An asparagine on one helix of the target, a YolD-like family protein from Staphylococcus, sits amid the mostly nonpolar side chains of this binding site. Its amide can hydrogen-bond to a binder's backbone. The binder here is a nanobody, numbered sequentially along its chain, as is the target.

Target: MPEQFERLHQYAVDQTKIERPILSEDQIHELNQQIHIAFQEQCPIRVRYFKGGWIQTIKMMPDKINYLDQVLIGINLKQQQQIKLSLLDIVQITLCRNAS

Starting nanobody: QVQLVESGGGSVQAGGSLRLSCAASGNIKKIHAMGWFRQGPGKEREGVASINKGSDIEYYTDSVKGRFTISQDNAKNTIYLQMNSLKPEDTAMYFCAGSNYLILPALRPSLFKYWGRGTQVTVSS

Here is the predicted structure of the unmutated complex.
């Protein structure tokens, strides 16, 4: 709750929030190419995604896509825990060629 | 080697209803989403609705929300578009389309690889 954090830092953070990005057709094409390659080669990925007004970055080993829930499921490499990312939140996928 | 065949088009008076069907055949394992696009006289092709294969997640353009319903029958590899409360501005050639994309956040023609030949819908005032 914003009123729980009456600090200058929280005020500055709120002013840097962004709206959900609208991806270009080239961006959508590229991220689909990358996820196909990642599944084919069982390659870890770096995923940039929209969450709460920010672009977050995570490295994960992708496992599967749950089409009913529209999520990418995999293992967070840093924490070794399962993570689920909404497909609508994803803005970029790149392969982690050095992540073994 | 994917074939999409539309049916159910025709002429109807404003306020009426039509139901479009699109049957997919051939190497359809590559299709992860299907949808409907339309092109009216003098206009560019625009997205109408789409549905992800194997889920109930549906997408609609704003102008048809509440009036059109997309659905699927996976046993027949067929999608449907139920069009209610039709308006003259819905007059267009309606195309069935399929996409091989796993991540498909928008109803844009360039994101769909497979296309049917279209079925005409004409709504008179």
């Amino acid at each position: 709750m914003p009123e729980q954090f009456e600090r200058l830092h929280q005020y500055a953070v709120d002013q840097t929030k962004i709206e959900r990005p609208i991806l270009s057709e080239d961006q959508i094409h590229e991220l689909n190419q990358q996820i196909h390659i990642a599944f084919q080669e069982q390659c870890p990925i770096r995923v940039r995604y929209f969450k709460g007004g920010w672009i977050q970055t995570i490295k994960m080993m992708p496992d599967k896509i749950n089409y009913l829930d529209q999520v990418l499921i995999g293992i967070n490499l840093k924490q070794q825990q399962q993570i689920k990312l909404s497909l609508l939140d994803i803005v970029q996928i790149t392969l982690c060629r050095n992540a073994s | 080697q994917v074939q999409l065949v539309e049916s159910g088009g025709g002429s109807v008076q404003a306020g009426g209803s039509l139901r479009l069907s699109c049957a997919a055949s051939g190497n359809i394992k590559k299709i992860h989403a299907m949808g409907w696009f339309r092109q009216g006289p003098g206009k560019e092709r625009e997205g109408v609705a789409s549905i992800n294969k194997g889920s109930d997640i549906e997408y609609y353009t704003d102008s048809v929300k509440g009036r059109f319903t997309i659905s699927q029958d996976n046993a027949k590899n067929t999608i449907y578009l139920q069009m209610n409360s039709l308006k003259p501005e819905d007059t267009a050639m309606y195309f069935c389309a399929g996409s091989n994309y796993l991540i498909l956040p928008a109803l844009r023609p360039s994101l769909f690889k497979y296309w049917g030949r279209g079925t005409q819908v004409t709504v008179s005032s």

The nanobody's CDR3 lies along the helix bearing that asparagine, target Asn32, while CDR2 meets target Leu68 and Gln70. All structures and binding effects described here are computed, not measured. Each variant adds mutations to the baseline, the best nanobody so far.

## Variant 1: positions 57 and 110

Ile57Val with Ser110Asn is predicted to diminish binding. In the baseline, Ile57 rests against target Gln70 and Ser110 hydrogen-bonds to target Glu25. Valine is shorter and asparagine bulkier, but the variant cannot be placed reliably, so the cause is unclear.

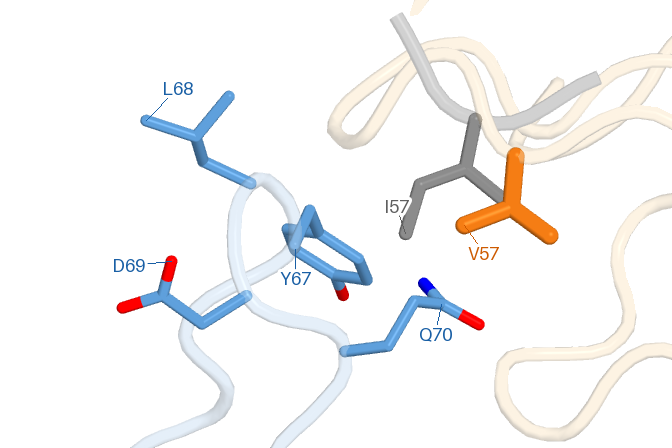
Ile57Val near target Leu68 and Gln70, with the old side chain gray, the new one orange and target residues blue. Here and below, any dashes link polar atoms that lie close in one sampled model; the description keeps to bonds found in a majority of the models.

## Variant 2: positions 101 and 103

Tyr101Leu with Ile103Phe gives a poorer predicted binder. In CDR3, Tyr101 covers target Ile28, His29 and Asn32, hydrogen-bonding to His29. Ile103 touches target Leu87, and its backbone bonds to Asn32. Leucine cannot make a side-chain hydrogen bond and phenylalanine needs more room, though the new pose is too uncertain to test either explanation.

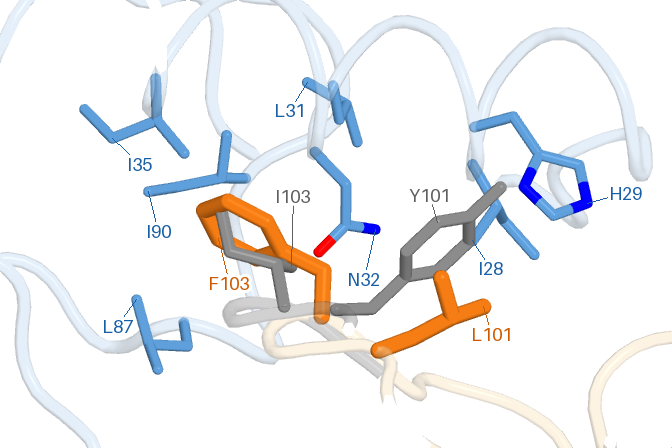
Tyr101Leu and Ile103Phe beside target His29, Asn32 and Leu87.

## Variant 3: positions 101 and 104

Tyr101Leu with Leu104Gly is predicted to be roughly neutral. Tyrosine's ring is removed from the target helix, while Leu104 has no stable contact to lose. The modelled placement is doubtful, and the baseline stays.

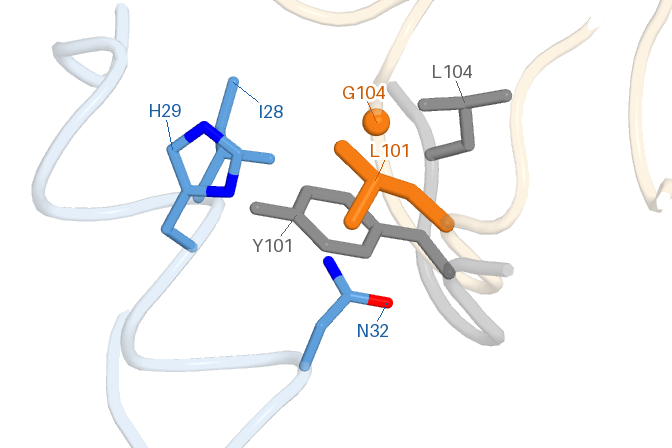
Tyr101Leu and Leu104Gly with target Ile28, His29 and Asn32.

## Variant 4: positions 100 and 110

Asn100Asp with Ser110Gly is predicted to boost binding. Asn100 grazes target His36, whereas aspartate makes no lasting contact, and binder Leu102 also leaves His36. Glycine gives up serine's hydrogen bond and only brushes target Glu25.

These losses do not explain the gain, though glycine may let the loop settle more comfortably. Both mutations enter the baseline.

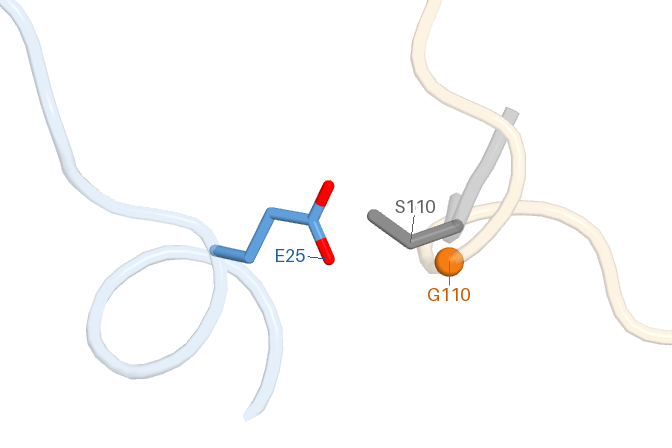
Ser110Gly next to target Glu25.

## Variant 5: positions 57 and 103

Ile57Met with Ile103Phe is predicted to be strongly deleterious. Baseline Ile57 meets target Gln70, and Ile103 now nestles against target Leu31 as well as Leu87. Both replacements stay hydrophobic but reach farther, so shape may matter; no dependable pose emerges to confirm it.

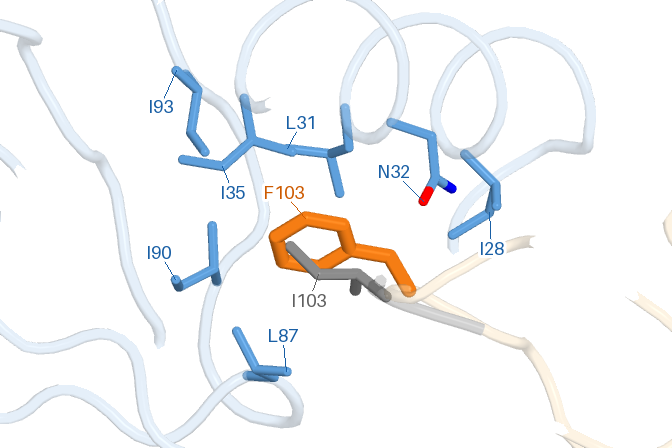
Ile103Phe among target Leu31, Asn32 and Leu87.

## Variant 6: positions 103 and 104

Ile103Phe with Leu104Gly makes a much poorer predicted binder, and its position on the target is unresolved. Leu104 has no regular partner, so suspicion falls on replacing Ile103 against target Leu31 and Leu87, although neither mutation is tested alone.

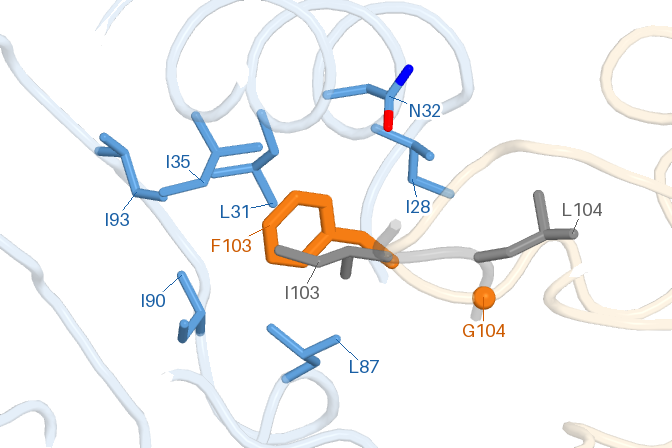
Ile103Phe and Leu104Gly with target Ile28, Leu31 and Leu87.

## Variant 7: positions 101 and 103

On the present baseline, Tyr101Leu with Ile103Phe is predicted to diminish binding. Leu101 keeps target His29 and Asn32 but loses tyrosine's hydrogen bond and its contact with Ile28. Phe103 retains the backbone bond to Asn32 and extends beyond Leu31 and Leu87 to target Ile35, Ile90 and Ile93.

Touching more hydrophobic surface need not mean fitting better: the ring may be accommodated at some cost in strain.

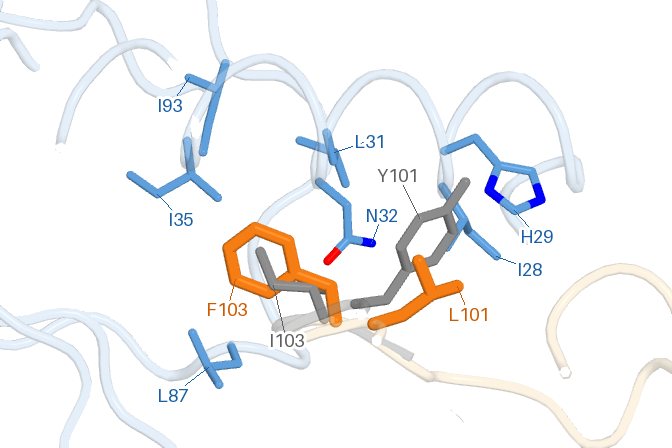
Tyr101Leu and Ile103Phe among target His29, Leu31, Ile35 and Leu87.

## Variant 8: positions 101 and 106

Tyr101Leu with Ala106Gly is predicted to diminish binding sharply. Tyr101 lies on the target helix, while Ala106 has no consistent contact. Glycine at 106 might loosen CDR3, but without a trustworthy pose this is conjecture.

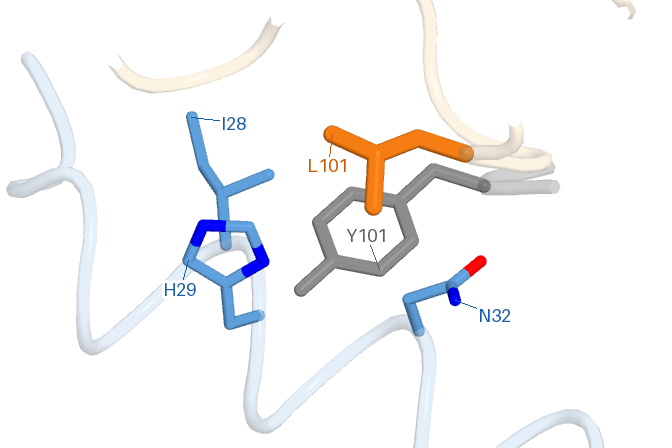
Tyr101Leu opposite target Ile28, His29 and Asn32.

## Variant 9: positions 110 and 111

Gly110Ala with Leu111Trp is predicted to be deleterious. Gly110 skims target Glu25, and Leu111 leans on Glu25 and Ile28. Both mutations add bulk beside the helix, so crowding is plausible, though the new contacts cannot be established.

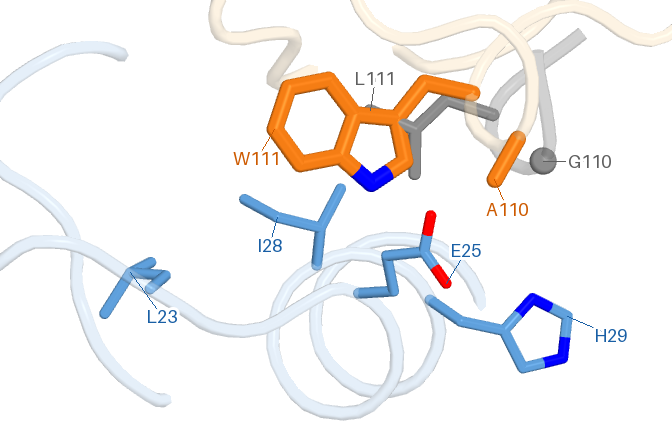
Gly110Ala and Leu111Trp near target Glu25 and Ile28.

## Variant 10: positions 108 and 111

Arg108Ala with Leu111Lys yields a far poorer predicted binder. Alanine cannot reproduce Arg108's hydrogen bond to the backbone of target Leu23, and lysine brings charge where Leu111 covers nonpolar target Ile28. Either could hurt, and the variant's docking is uncertain.

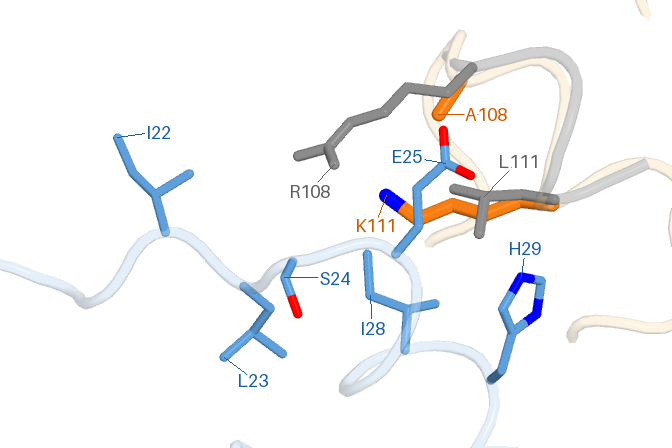
Arg108Ala and Leu111Lys, overlaid on the baseline pose, near target Leu23, Glu25 and Ile28.

## Variant 11: positions 103 and 108

Ile103Leu with Arg108Ser is predicted to be highly deleterious. Leucine shifts the branch point of the side chain facing target Leu31 and Leu87, and serine is probably too short to reach target Leu23 as arginine does. No reliable complex is available to separate these effects.

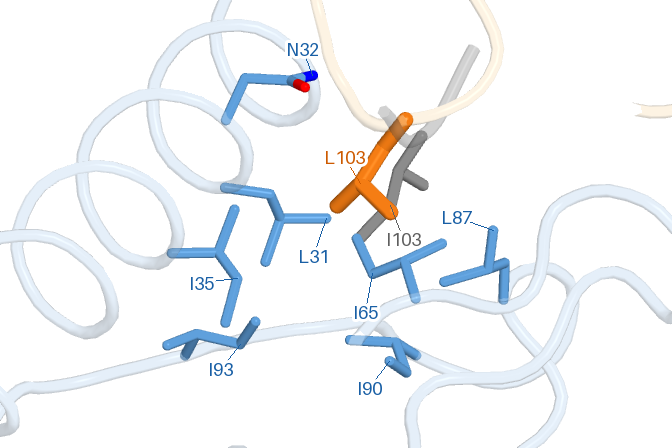
Ile103Leu among target Leu31, Asn32 and Leu87.

## Variant 12: positions 101 and 104

Tyr101Leu with Leu104Gly, now on the Asp100 and Gly110 background, is predicted to be beneficial. Leu101 holds target His29 and Asn32 without tyrosine's hydrogen bond or Ile28 contact, and Gly104 lightly touches Ile28. Binder Leu111 gains His29 and Ser55 gains target Gln70, while binder Pro105 releases Ile28 and Ile57 largely withdraws from Gln70.

The smaller residues may allow the loops to reseat. This pair looks neutral in variant 3, so background appears to matter. Both mutations join the baseline.

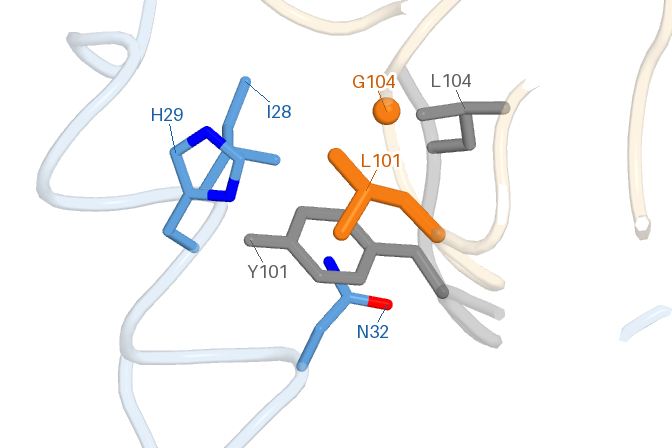
Tyr101Leu and Leu104Gly alongside target Ile28, His29 and Asn32.

## Variant 13: positions 55 and 111

Ser55Met with Leu111Gln is predicted to diminish binding greatly. Ser55 sits against target Leu68 and Gln70, and Leu111 spans target Glu25, Ile28 and His29. Methionine may be too long and glutamine too polar, but the model gives no firm arrangement to inspect.

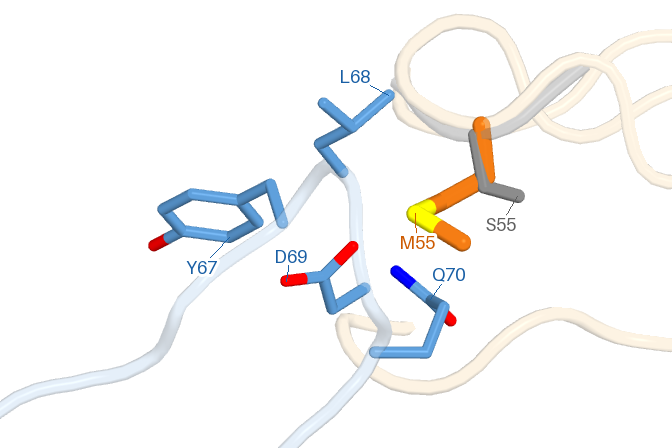
Ser55Met, superimposed on the baseline pose, near target Leu68 and Gln70.

## Variant 14: positions 57 and 102

Ile57Thr with Leu102Val produces a better predicted binder. Ile57 only grazes target Gln70, and threonine makes no persistent contact. Val102 keeps leucine's backbone bond to target Asn32 and its contact with Tyr67, and adds target Ile65. The backbone of binder Gly110 gains a hydrogen bond to target His29.

Compact valine may seat the loop more closely, while polar threonine may suit an exposed position. Both are carried forward.

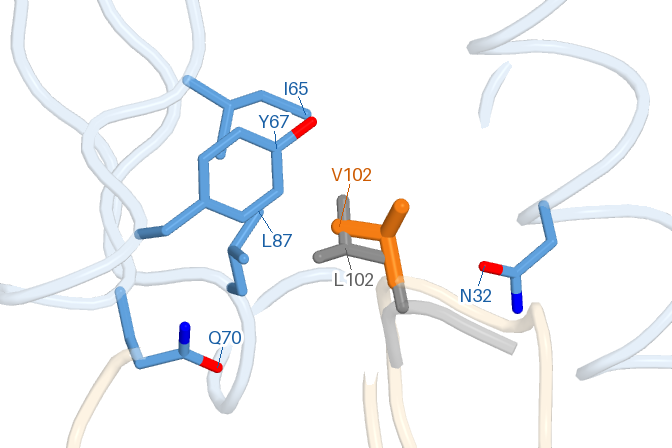
Leu102Val beside target Asn32, Ile65 and Tyr67.

## Variant 15: positions 54 and 55

Gly54Phe with Ser55Trp is predicted to be severely deleterious. Where glycine brushes target Tyr67 and Leu68, Phe54 presses on Tyr67. Trp55 keeps serine's contact with target Gln70 and adds Tyr67, Leu87 and a backbone hydrogen bond to Gln70.

However, binder Asn52 loses its bond to Gln70, Val102 leaves Ile65, and Gly110 loses its bond to His29. The large rings seem to displace the rest of the interface.

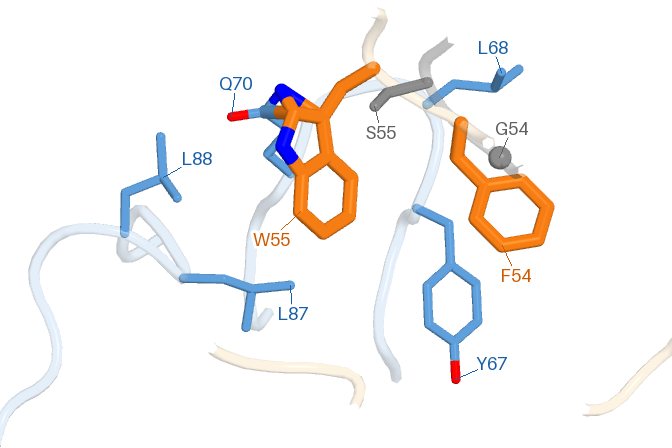
Gly54Phe and Ser55Trp near target Tyr67, Gln70 and Leu87.

## Variant 16: positions 59 and 110

Tyr59Pro with Gly110Lys gives a poorer predicted binder. Proline drops Tyr59's faint contact with target Leu88 and may distort the local backbone. Lys110 lies against target Glu25 but lacks glycine's backbone bond to His29, probably an unfavorable exchange. At target Gln70, binder Asn52 gains a contact as Ser55 loses one.

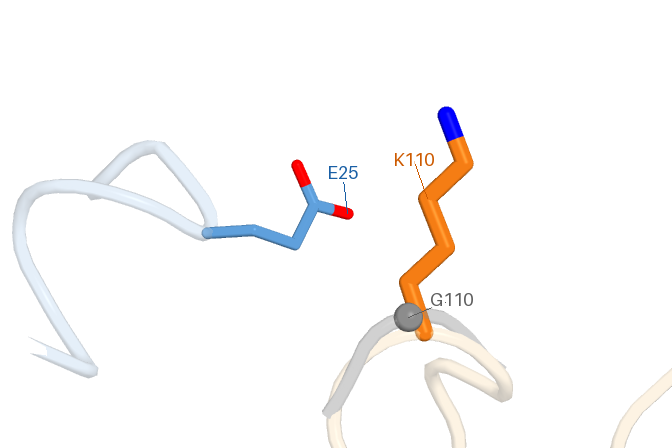
Gly110Lys next to target Glu25.

## Variant 17: positions 101 and 110

Leu101Phe with Gly110Arg is predicted to diminish binding steeply. Phe101 adds target Ile28 to leucine's contacts with His29 and Asn32, and Arg110 forms a salt bridge with target Glu25. Binder Arg108 gains Glu25 and Ile28, and Ser55 makes a backbone-to-backbone bond with target Tyr67.

Yet target His29 loses both the backbone bond from position 110 and its contact with binder Leu111. Close approach to this helix may matter more than charge pairing.

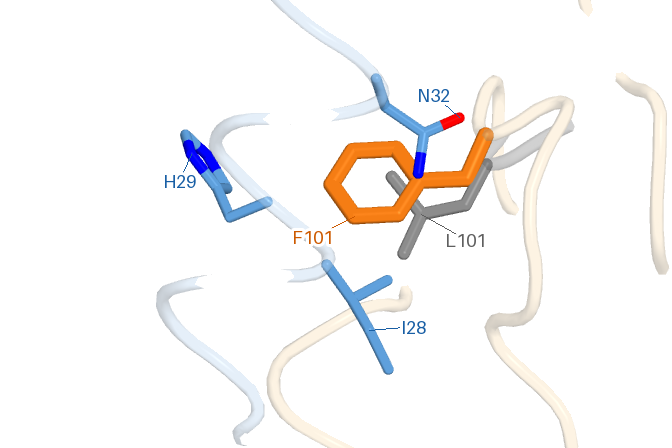
Leu101Phe facing target Ile28, His29 and Asn32.

## What the target wants

The best design is variant 14, carrying Ile57Thr, Asn100Asp, Tyr101Leu, Leu102Val, Leu104Gly and Ser110Gly. It is a far better predicted binder than the start, with moderate confidence in its interface.

Final nanobody: QVQLVESGGGSVQAGGSLRLSCAASGNIKKIHAMGWFRQGPGKEREGVASINKGSDTEYYTDSVKGRFTISQDNAKNTIYLQMNSLKPEDTAMYFCAGSDLVIGPALRPGLFKYWGRGTQVTVSS

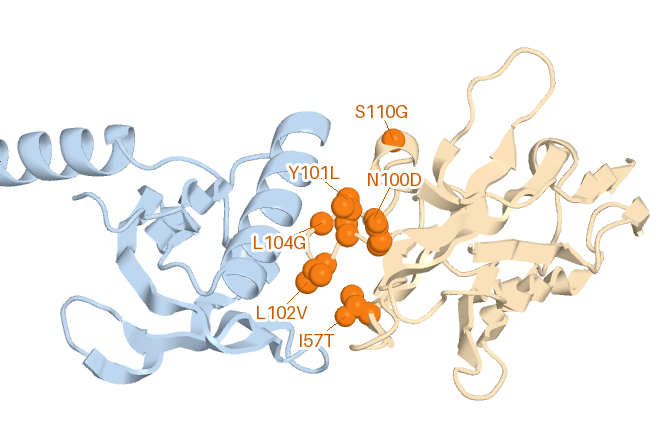
The final complex, with the target pale blue, the binder pale orange and side chains that differ from the start as orange spheres.

The predictions favor a CDR3 whose backbone hydrogen-bonds to target Asn32 from positions 102 and 103, surrounded by modest aliphatic side chains. Leu101 meets target His29 and Asn32, Val102 meets Ile65 and Tyr67, Ile103 meets Leu31 and Leu87, and Leu111 meets Glu25, Ile28 and His29. They also favor arginine at 108, reaching the backbone of target Leu23, and glycine at 110, bonding to His29. Outside CDR3, binder His32 lies against target Tyr67, while the small polar Asn52 and Ser55 engage target Gln70.

Since mutations come in pairs, individual preferences remain inferences. The predictions argue against bulky residues at 54 and 55, phenylalanine at 103, larger side chains at 110, and replacing Arg108 or Leu111. They favor a close, compact fit over extra contacts bought with bulk.